The target is a cupin domain-containing protein from Candidatus Microthrix sp.

Target sequence: MYADLVDPPGAEGRKLSLVRYTIAPGAKLVPHVHPGVQMARIESGTLTYTIESGTALVRRAGSTTDEPETGPTTITLEVGDAVIEQDNMVHFGENRSSKELVIIAALLTKDGMKLAEPVTTTSAPD

Starting nanobody (VHH), numbered sequentially along the chain: QVQLVETGGGLVQPGGSLRLSCTASGFTFDGFEMTWYRQAPGKQRELVAVISPSGSDTNYTDSVRGRFTISRDNTKNMVYLQMNSLKPEDTAVYYCNVELLDSWGQGTQVTVSS

Here is the predicted structure of the unmutated complex.
């Protein structure tokens, strides 16, 4: 289910978004940052999740404890796992499986910004 | 496989209007922000407009604000760019794009000439 609200009460100058990502088998998102915070939960499938820089908070399904994960690292997120991505954290996801990956995400971002900004590495692109 | 196909470009006089369309396939369209970029001869591609996954939030580069309107139809997997009050400076190849998938269409030429 998708919804958004510009200038929510108590958070004027920001946008609250609820997004459903559906990622095809073999698809890879480019490295990016969010201009704010994203909270995401795996609804189906498996996410291969790479942090290039910064720290995400991971809550495994059934856990009450957030586990910090600091890049560079790659981890696997399964159904019911959640991740909190803070601003300026460079990351990307990949669906290495043969099945559809579904992620539900909530974002609180600055007004007038894209929900994600691709990050060009300092190395030359191909 | 992600595919983006732009249509609706053409030759128009200054002050005229055009409506560009982008047909998207190969991904779950309503889960992604969509953007329009343009590239004039000898220049780098520049952002023109962005629209949220639901279509409820939009933003524009300053040079087109008030003249261009981005919209989407999630039932048809379409993104649109309505361009009004066109100026010669708007002459470019226009591309629709899915930033998080690094996916681009082949572009459609818009030429504004008196």
């Amino acid at each position: 289910m998708y919804a958004d609200l510009v200038d929510p009460p108590g958070a004027e100058g920001r946008k609250l978004s609820l997004v459903r990502y559906t990622i095809a088998p073999g698809a890879k998102l480019v490295p990016h940052v969010h201009p704010g915070v994203q909270m995401a939960r795996i609804e189906s499938g498996t996410l291969t999740y790479t942090i290039e820089s910064g720290t995400a908070l991971v809550r495994r399904a059934g856990s009450t404890t957030d586990e910090p994960e600091t890049g560079p690292t790659t981890i696997t997120l399964e159904v019911g796992d959640a991740v909190i991505e803070q601003d300026n954290m460079v990351h990307f996801g990949e669906n290495r499986s043969s099945k559809e990956l579904v992620i539900i995400a909530a974002l609180l971002t600055k007004d007038g910004m894209k929900l994600a900004e691709p990050v060009t590495t300092t190395s030359a692109p191909d | 496989q992600v595919q983006l196909v732009e249509t609706g470009g053409g030759l128009v006089q200054p002050g005229g209007s055009l409506r560009l369309s982008c047909t998207a396939s190969g991904f779950t369209f309503d889960g992604f922000e969509m953007t329009w970029y343009r590239q004039a001869p000898g220049k780098q591609r520049e952002l023109v407009a962005v629209i949220s996954p639901s279509g409820s939030d939009t933003n524009y580069t300053d040079s087109v604000r008030g003249r261009f309107t981005i919209s989407r139809d999630n039932t048809k997997n379409m993104v649109y760019l309505q361009m009004n009050s066109l100026k010669p400076e708007d002459t470019a190849v226009y591309y629709c794009n899915v930033e998080l998938l690094d996916s681009w269409g082949q572009g459609t030429q818009v030429t504004v000439s008196s």

All structures and binding effects described here are predicted by computation, and none has been measured in a laboratory.

In CDR3, the binder's E99 forms a salt bridge with target K114 and packs against K114 and P118. What does E99F do?

The mutation is predicted to destabilize the complex, so the starting design remains the baseline. The variant cannot be placed on the target with confidence. A likely cause is that phenylalanine offers no negative charge to pair with the lysine.

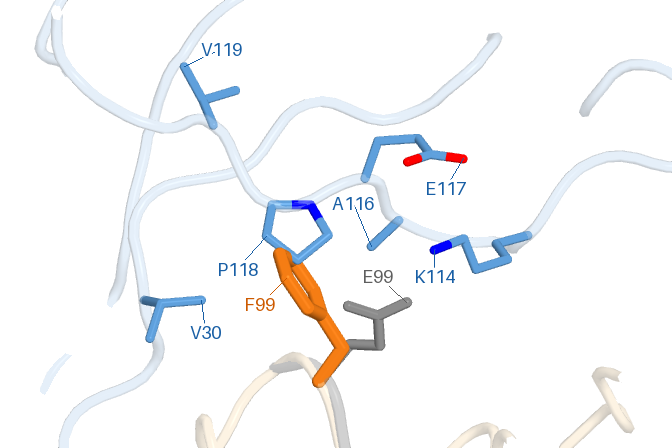
E99F laid onto the earlier design's pose near target K114 and P118, with the old side chain gray, the new one orange and target residues blue. Here and below, any dashes link polar atoms that lie close in one sampled model; the discussion ignores those that don't recur across predictions.

E33, in CDR1, lies against target K114 and L115 and hydrogen-bonds to the L115 backbone. How does E33M fare?

It is a poorer predicted binder, with no reliable pose, and is dropped. Methionine has a similar reach to glutamate, but it probably cannot replace the carboxylate's charge and hydrogen bonding.

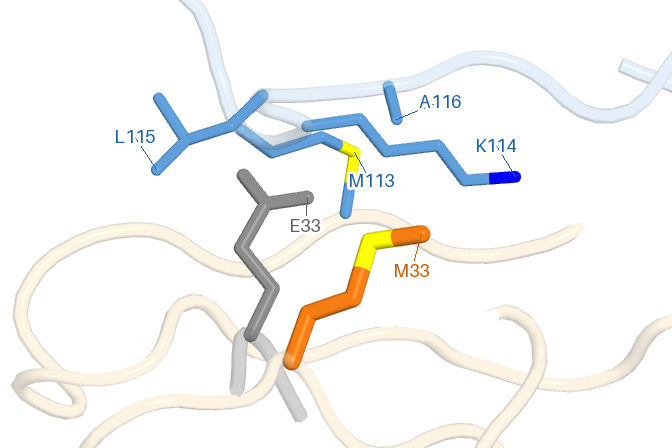
E33M beside target K114 and L115.

The CDR2 residue S56 makes a hydrogen bond to target D4. What follows from S56D?

The modelled interaction gets weaker, and the serine stays. The variant's placement is uncertain, but swapping a hydrogen-bond donor for a negative charge beside another aspartate would plausibly cause repulsion.

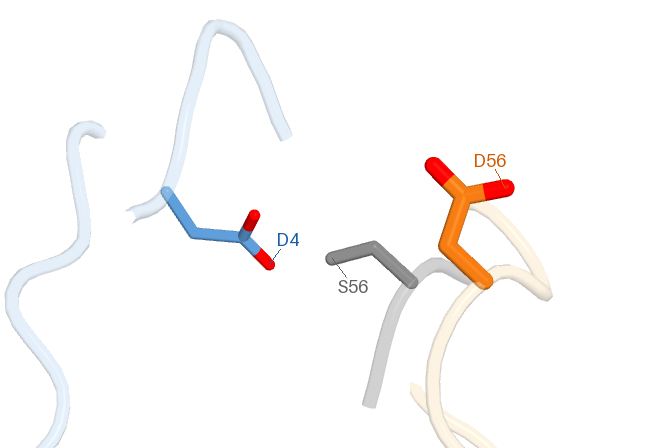
S56D beside target D4.

Also in CDR2, N59 hydrogen-bonds to the backbone of target G112. What is the effect of N59F?

This mutation is expected to enhance affinity and joins the baseline. F59 packs against target G112 and M113, while the binder's D57 stops packing against target K15. Covering this patch with a broad nonpolar ring appears to be worth more than the original hydrogen bond.

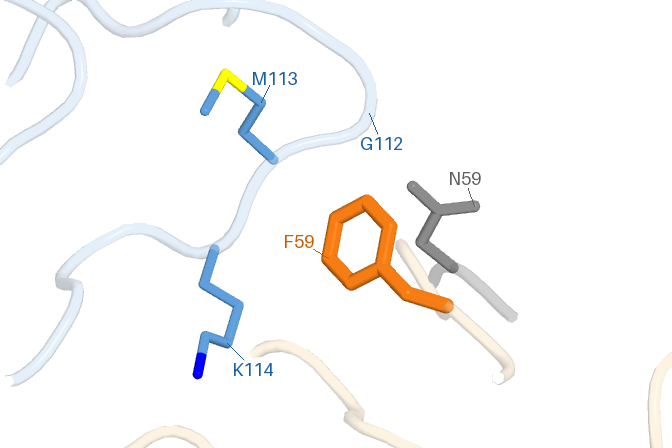
N59F with target G112, M113 and K114.

L101, in CDR3, rests on target L29. How does the baseline respond to L101I?

Predicted affinity falls sharply, no dependable pose emerges, and leucine is retained. Isoleucine is just as large and nonpolar, but it branches closer to the backbone, which may disturb the loop or its fit against L29. Without a pose, that explanation is tentative.

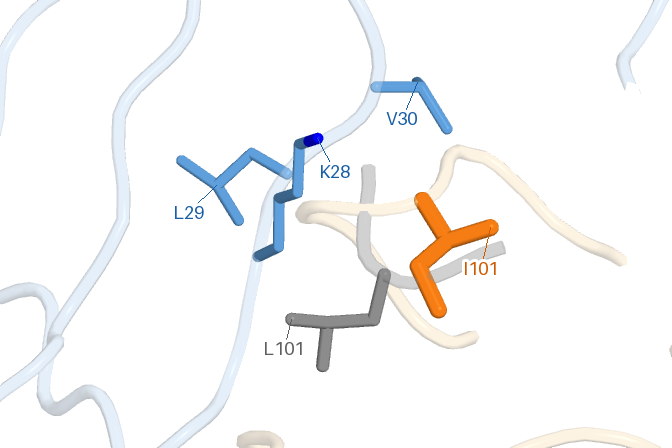
L101I near target K28, L29 and V30.

The next CDR3 residue, D102, packs against target V30. What happens with D102V?

The mutation is predicted to be strongly deleterious and is discarded. Its binding arrangement is unresolved, and the original contact does not explain the loss, since valine would seem a natural partner for V30. The aspartate may help shape the loop.

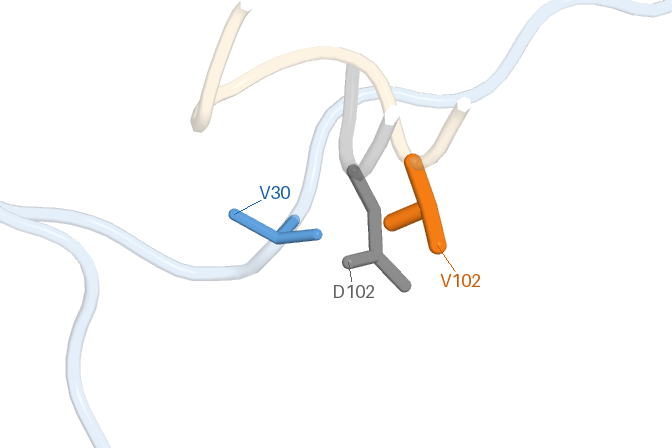
D102V next to target V30.

In the baseline, the CDR1 residue T28 forms a hydrogen bond with target T22. Where does T28F lead?

It gives a better predicted binder and is carried forward. F28 spreads across target T22, I23, A24 and E100, and elsewhere the binder's E99 picks up packing against target K114. The ring probably helps by covering surface that the short threonine cannot reach.

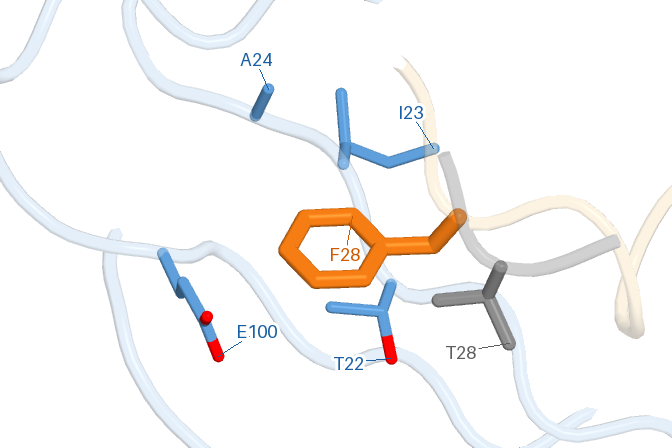
T28F with target T22, I23, A24 and E100.

The binder's E99 has its salt bridge to target K114 and packs against K114 and P118. What comes of E99D?

The modelled interaction gets stronger, and D99 enters the baseline. It keeps the salt bridge and the packing. Two framework residues also engage target K114, Y37 through a hydrogen bond and L47 through packing, although L101 loses contact with target L29. The shorter acid may let the lysine settle closer to the framework while still pairing with its charge.

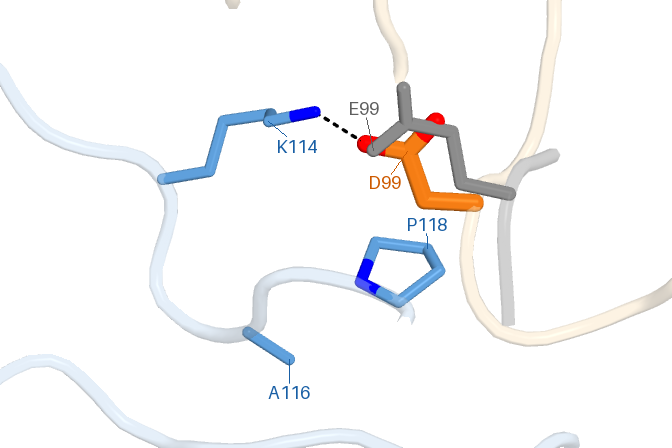
E99D with target K114, A116 and P118.

In CDR3, the binder's L100 packs against target H32 and A116, and its backbone hydrogen-bonds to that of target V30. What does L100Y do?

It is predicted to destabilize the complex severely and is set aside. No trustworthy pose is found. The rigid tyrosine ring may be too bulky for the space that leucine fills.

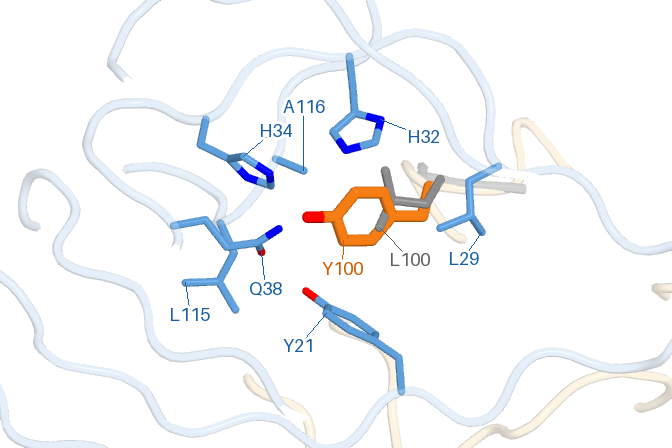
L100Y laid onto the earlier design's pose near target Y21, L29, H32 and A116.

D57, in CDR2, forms a salt bridge with target K15 but also sits near the like charge of target D4. How does D57Y turn out?

The mutation is predicted to be beneficial and becomes part of the baseline. Y57 packs against target V6 and K15 and hydrogen-bonds to D111 and the G112 backbone. These contacts, along with relief from the repulsion by D4, seem to outweigh the lost salt bridge.

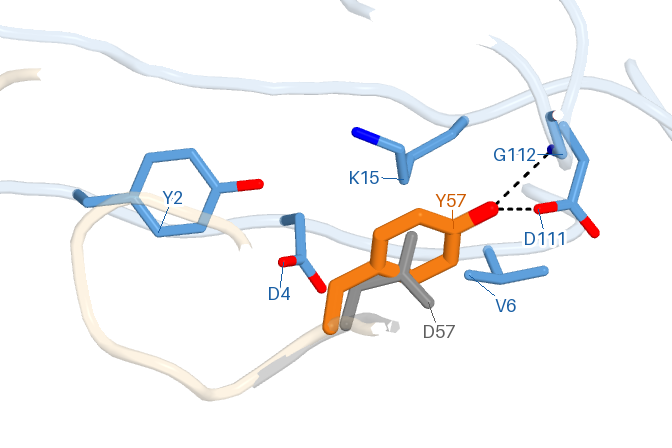
D57Y among target D4, V6, K15, D111 and G112.

The binder's D99 pairs with the charge of target K114 and lies against K114 and P118. What is the result of D99H?

Affinity is expected to drop a long way, so D99 stays. As with phenylalanine here, the variant has no credible pose. Histidine is polar but usually uncharged, which suggests that this position needs an acid to face the lysine.

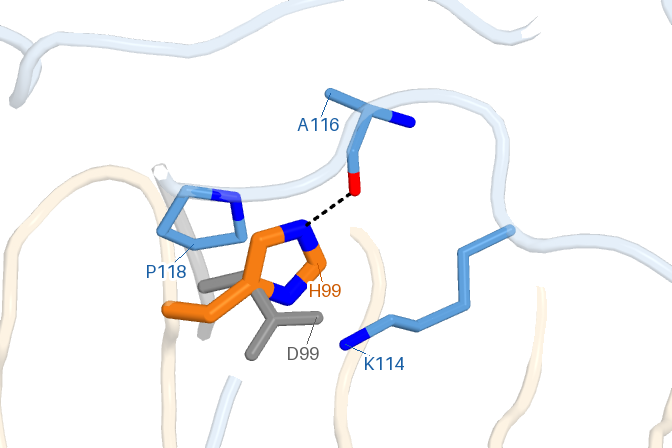
D99H near target K114, A116 and P118.

The binder's Y57 touches target V6 and K15 and hydrogen-bonds to D111 and the G112 backbone. What changes with Y57F?

The modelled interaction gets much weaker, and tyrosine is kept. F57 packs against target K15 and G112, but the hydrogen bonds and the V6 contact are gone, and framework L47 no longer touches target K114. Since the two side chains differ only by a hydroxyl, that group very likely anchors the ring.

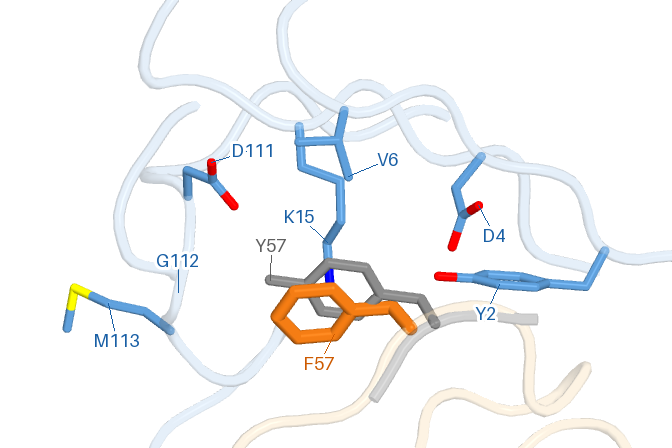
Y57F among target V6, K15, D111 and G112.

G31, in CDR1, only grazes target V19, R20 and Y21. How does G31S perform?

It is predicted to stabilize the complex and is adopted into the baseline. S31 hydrogen-bonds to the backbone of target R20 and T22 and packs against Y21, while the binder's L101 regains contact with target L29. Serine appears small enough to fit against this strand and satisfy its exposed backbone groups.

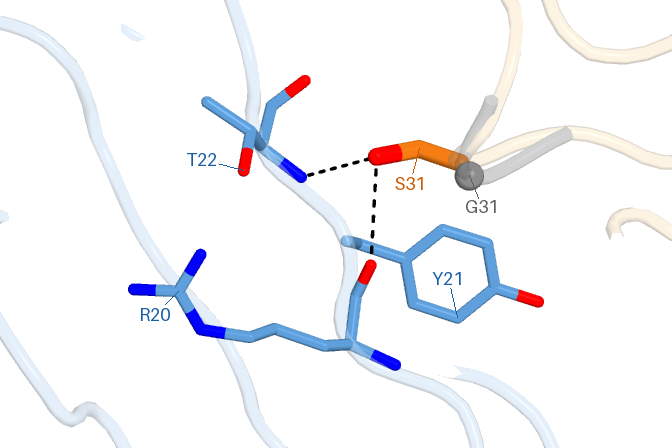
G31S alongside target R20, Y21 and T22.

The binder's E33 still packs against target K114 and L115, with a hydrogen bond to the L115 backbone. What does E33Q bring?

The variant is a far poorer predicted binder and is not kept. Q33 makes the same contacts, and the only one lost is between the binder's F32 and target I23, so contacts alone hardly explain so large an effect. Glutamate's negative charge may matter near K114 even without a direct salt bridge, which would also fit the methionine result.

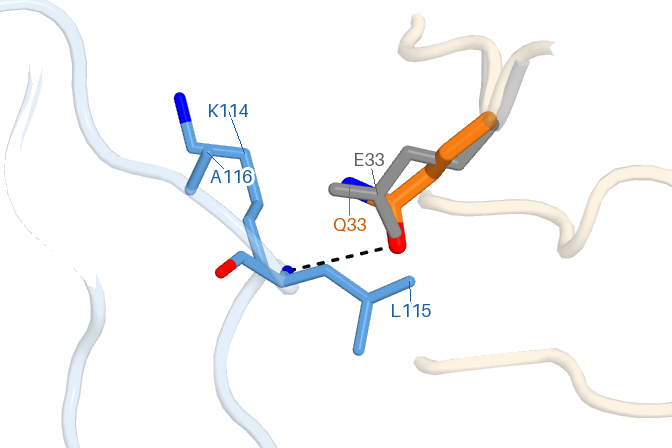
E33Q with target K114, L115 and A116.

Back in CDR2, Y57 has its ring against target V6 and K15 and its hydrogen bonds to D111 and G112. What about Y57L?

This mutation is expected to reduce affinity, leaving the baseline unchanged. L57 packs against target D4 and V6 but loses K15 and the hydrogen bonds. Like the phenylalanine trial, this suggests that nonpolar packing cannot stand in for the hydroxyl. The contacts do not show why leucine costs less than phenylalanine.

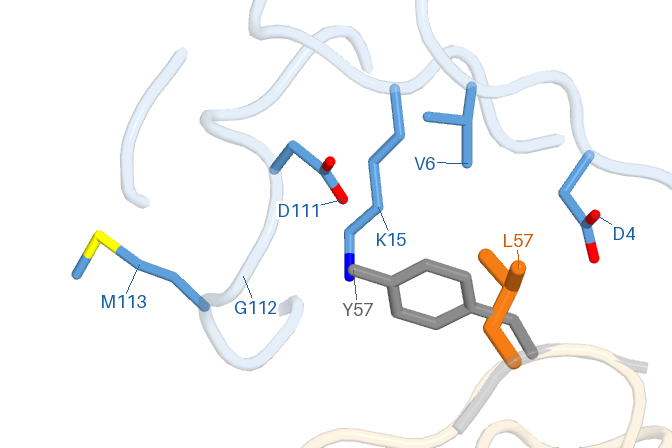
Y57L among target D4, V6, K15, D111 and G112.

The binder's L100 sits against target H32 and A116, with its backbone bonded to V30. How does L100R compare?

The mutation is predicted to be deleterious and is left out. R100 preserves those contacts and adds hydrogen bonds to target Y21 and H32, but the binder's L101 loses its hold on target L29. The new bonds may not repay the cost of fitting a long, charged side chain into a site suited to leucine.

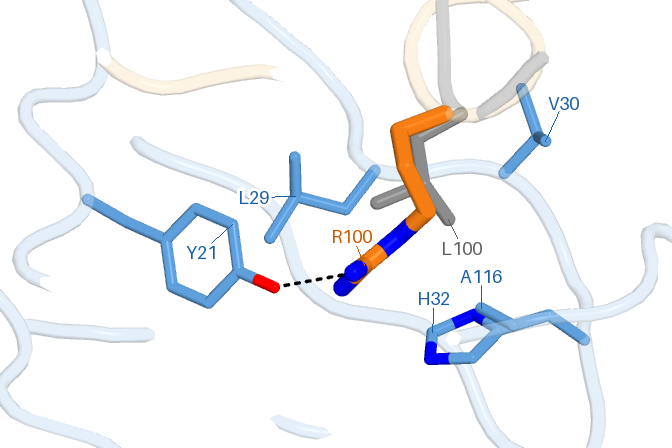
L100R with target Y21, L29, V30, H32 and A116.

Starting from the same L100, with its contacts to target V30, H32 and A116, what does L100H do?

The modelled interaction weakens, and leucine again stays. H100 keeps the original contacts and also packs against target Y21 and L29, but the binder's F32 and L101 lose target I23 and L29, respectively. Taken with tyrosine and arginine, this suggests that bulkier, more polar side chains here unsettle the surrounding packing.

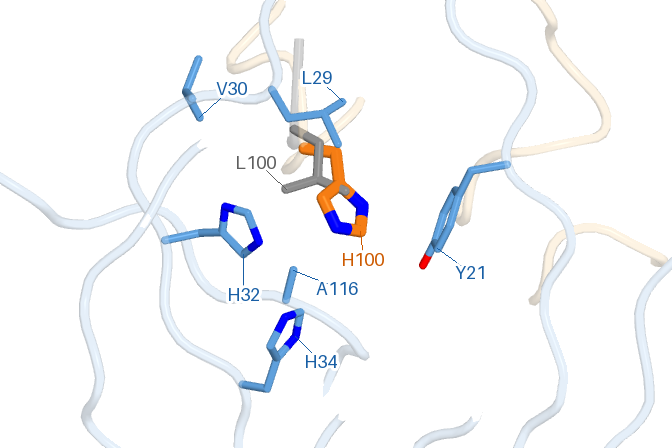
L100H with target Y21, L29, V30, H32 and A116.

In CDR1, E33 contacts target K114 and L115 and bonds to the L115 backbone. What is the outcome of E33V?

Valine is expected to reduce affinity greatly and is not carried forward. V33 only brushes target L115, and the binder's F32, L47 and F59 lose their contacts with target Y21, K114 and M113, respectively. Valine lacks glutamate's reach and hydrogen bonding as well as the charge missing from every replacement tried here, and the wider interface seems to loosen as a result.

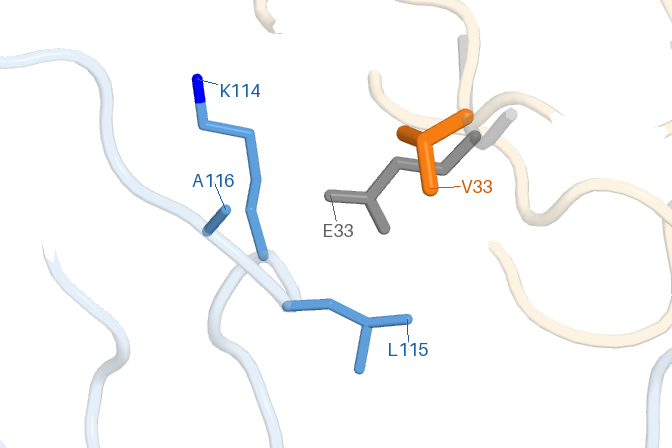
E33V near target K114, L115 and A116.

The best design overall carries T28F, G31S, D57Y, N59F and E99D. It is a far better predicted binder than the starting nanobody, and its interface is modelled with confidence.

Final sequence: QVQLVETGGGLVQPGGSLRLSCTASGFFFDSFEMTWYRQAPGKQRELVAVISPSGSYTFYTDSVRGRFTISRDNTKNMVYLQMNSLKPEDTAVYYCNVDLLDSWGQGTQVTVSS

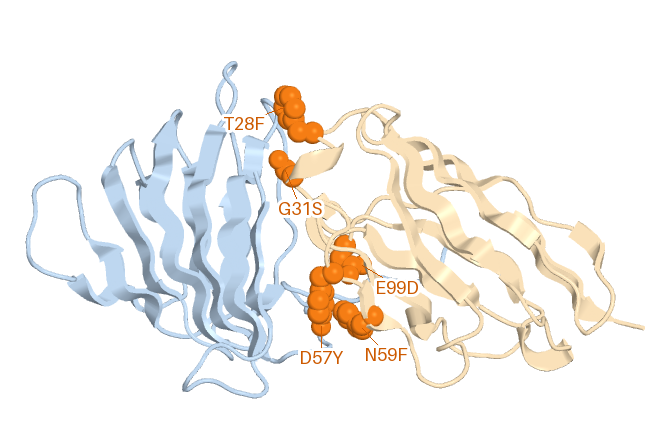
The whole final complex, with the target pale blue, the binder pale orange and the side chains that differ from the start shown as orange spheres.

The predictions favor a binder that surrounds target K114 and keeps acids close to it. Binder position 99 does best with aspartate, which forms the salt bridge, and position 33 with glutamate, which also bonds to the target L115 backbone. The binder's Y37, L47, V50 and F59 complete the lysine's surroundings. Every uncharged replacement tried at 33 or 99 lowers predicted affinity, even the closely related glutamine.

Aromatic rings are favored where they can cover more of the target: phenylalanine at binder position 28 over target T22 to A24, and at 59 over target G112 to K114. Position 57 calls for tyrosine, whose hydroxyl reaches target D111 and G112. Serine suits position 31, against the backbone of target R20 and T22, and position 56, where an acid facing target D4 is best avoided.

Along the rest of CDR3, the predictions favor keeping L100 against target H32 and A116, L101 against target L29 and D102 against target V30. The changes to avoid there are bulkier or more polar side chains at 100, even when they add contacts, and the β-branched isoleucine at 101 or valine at 102.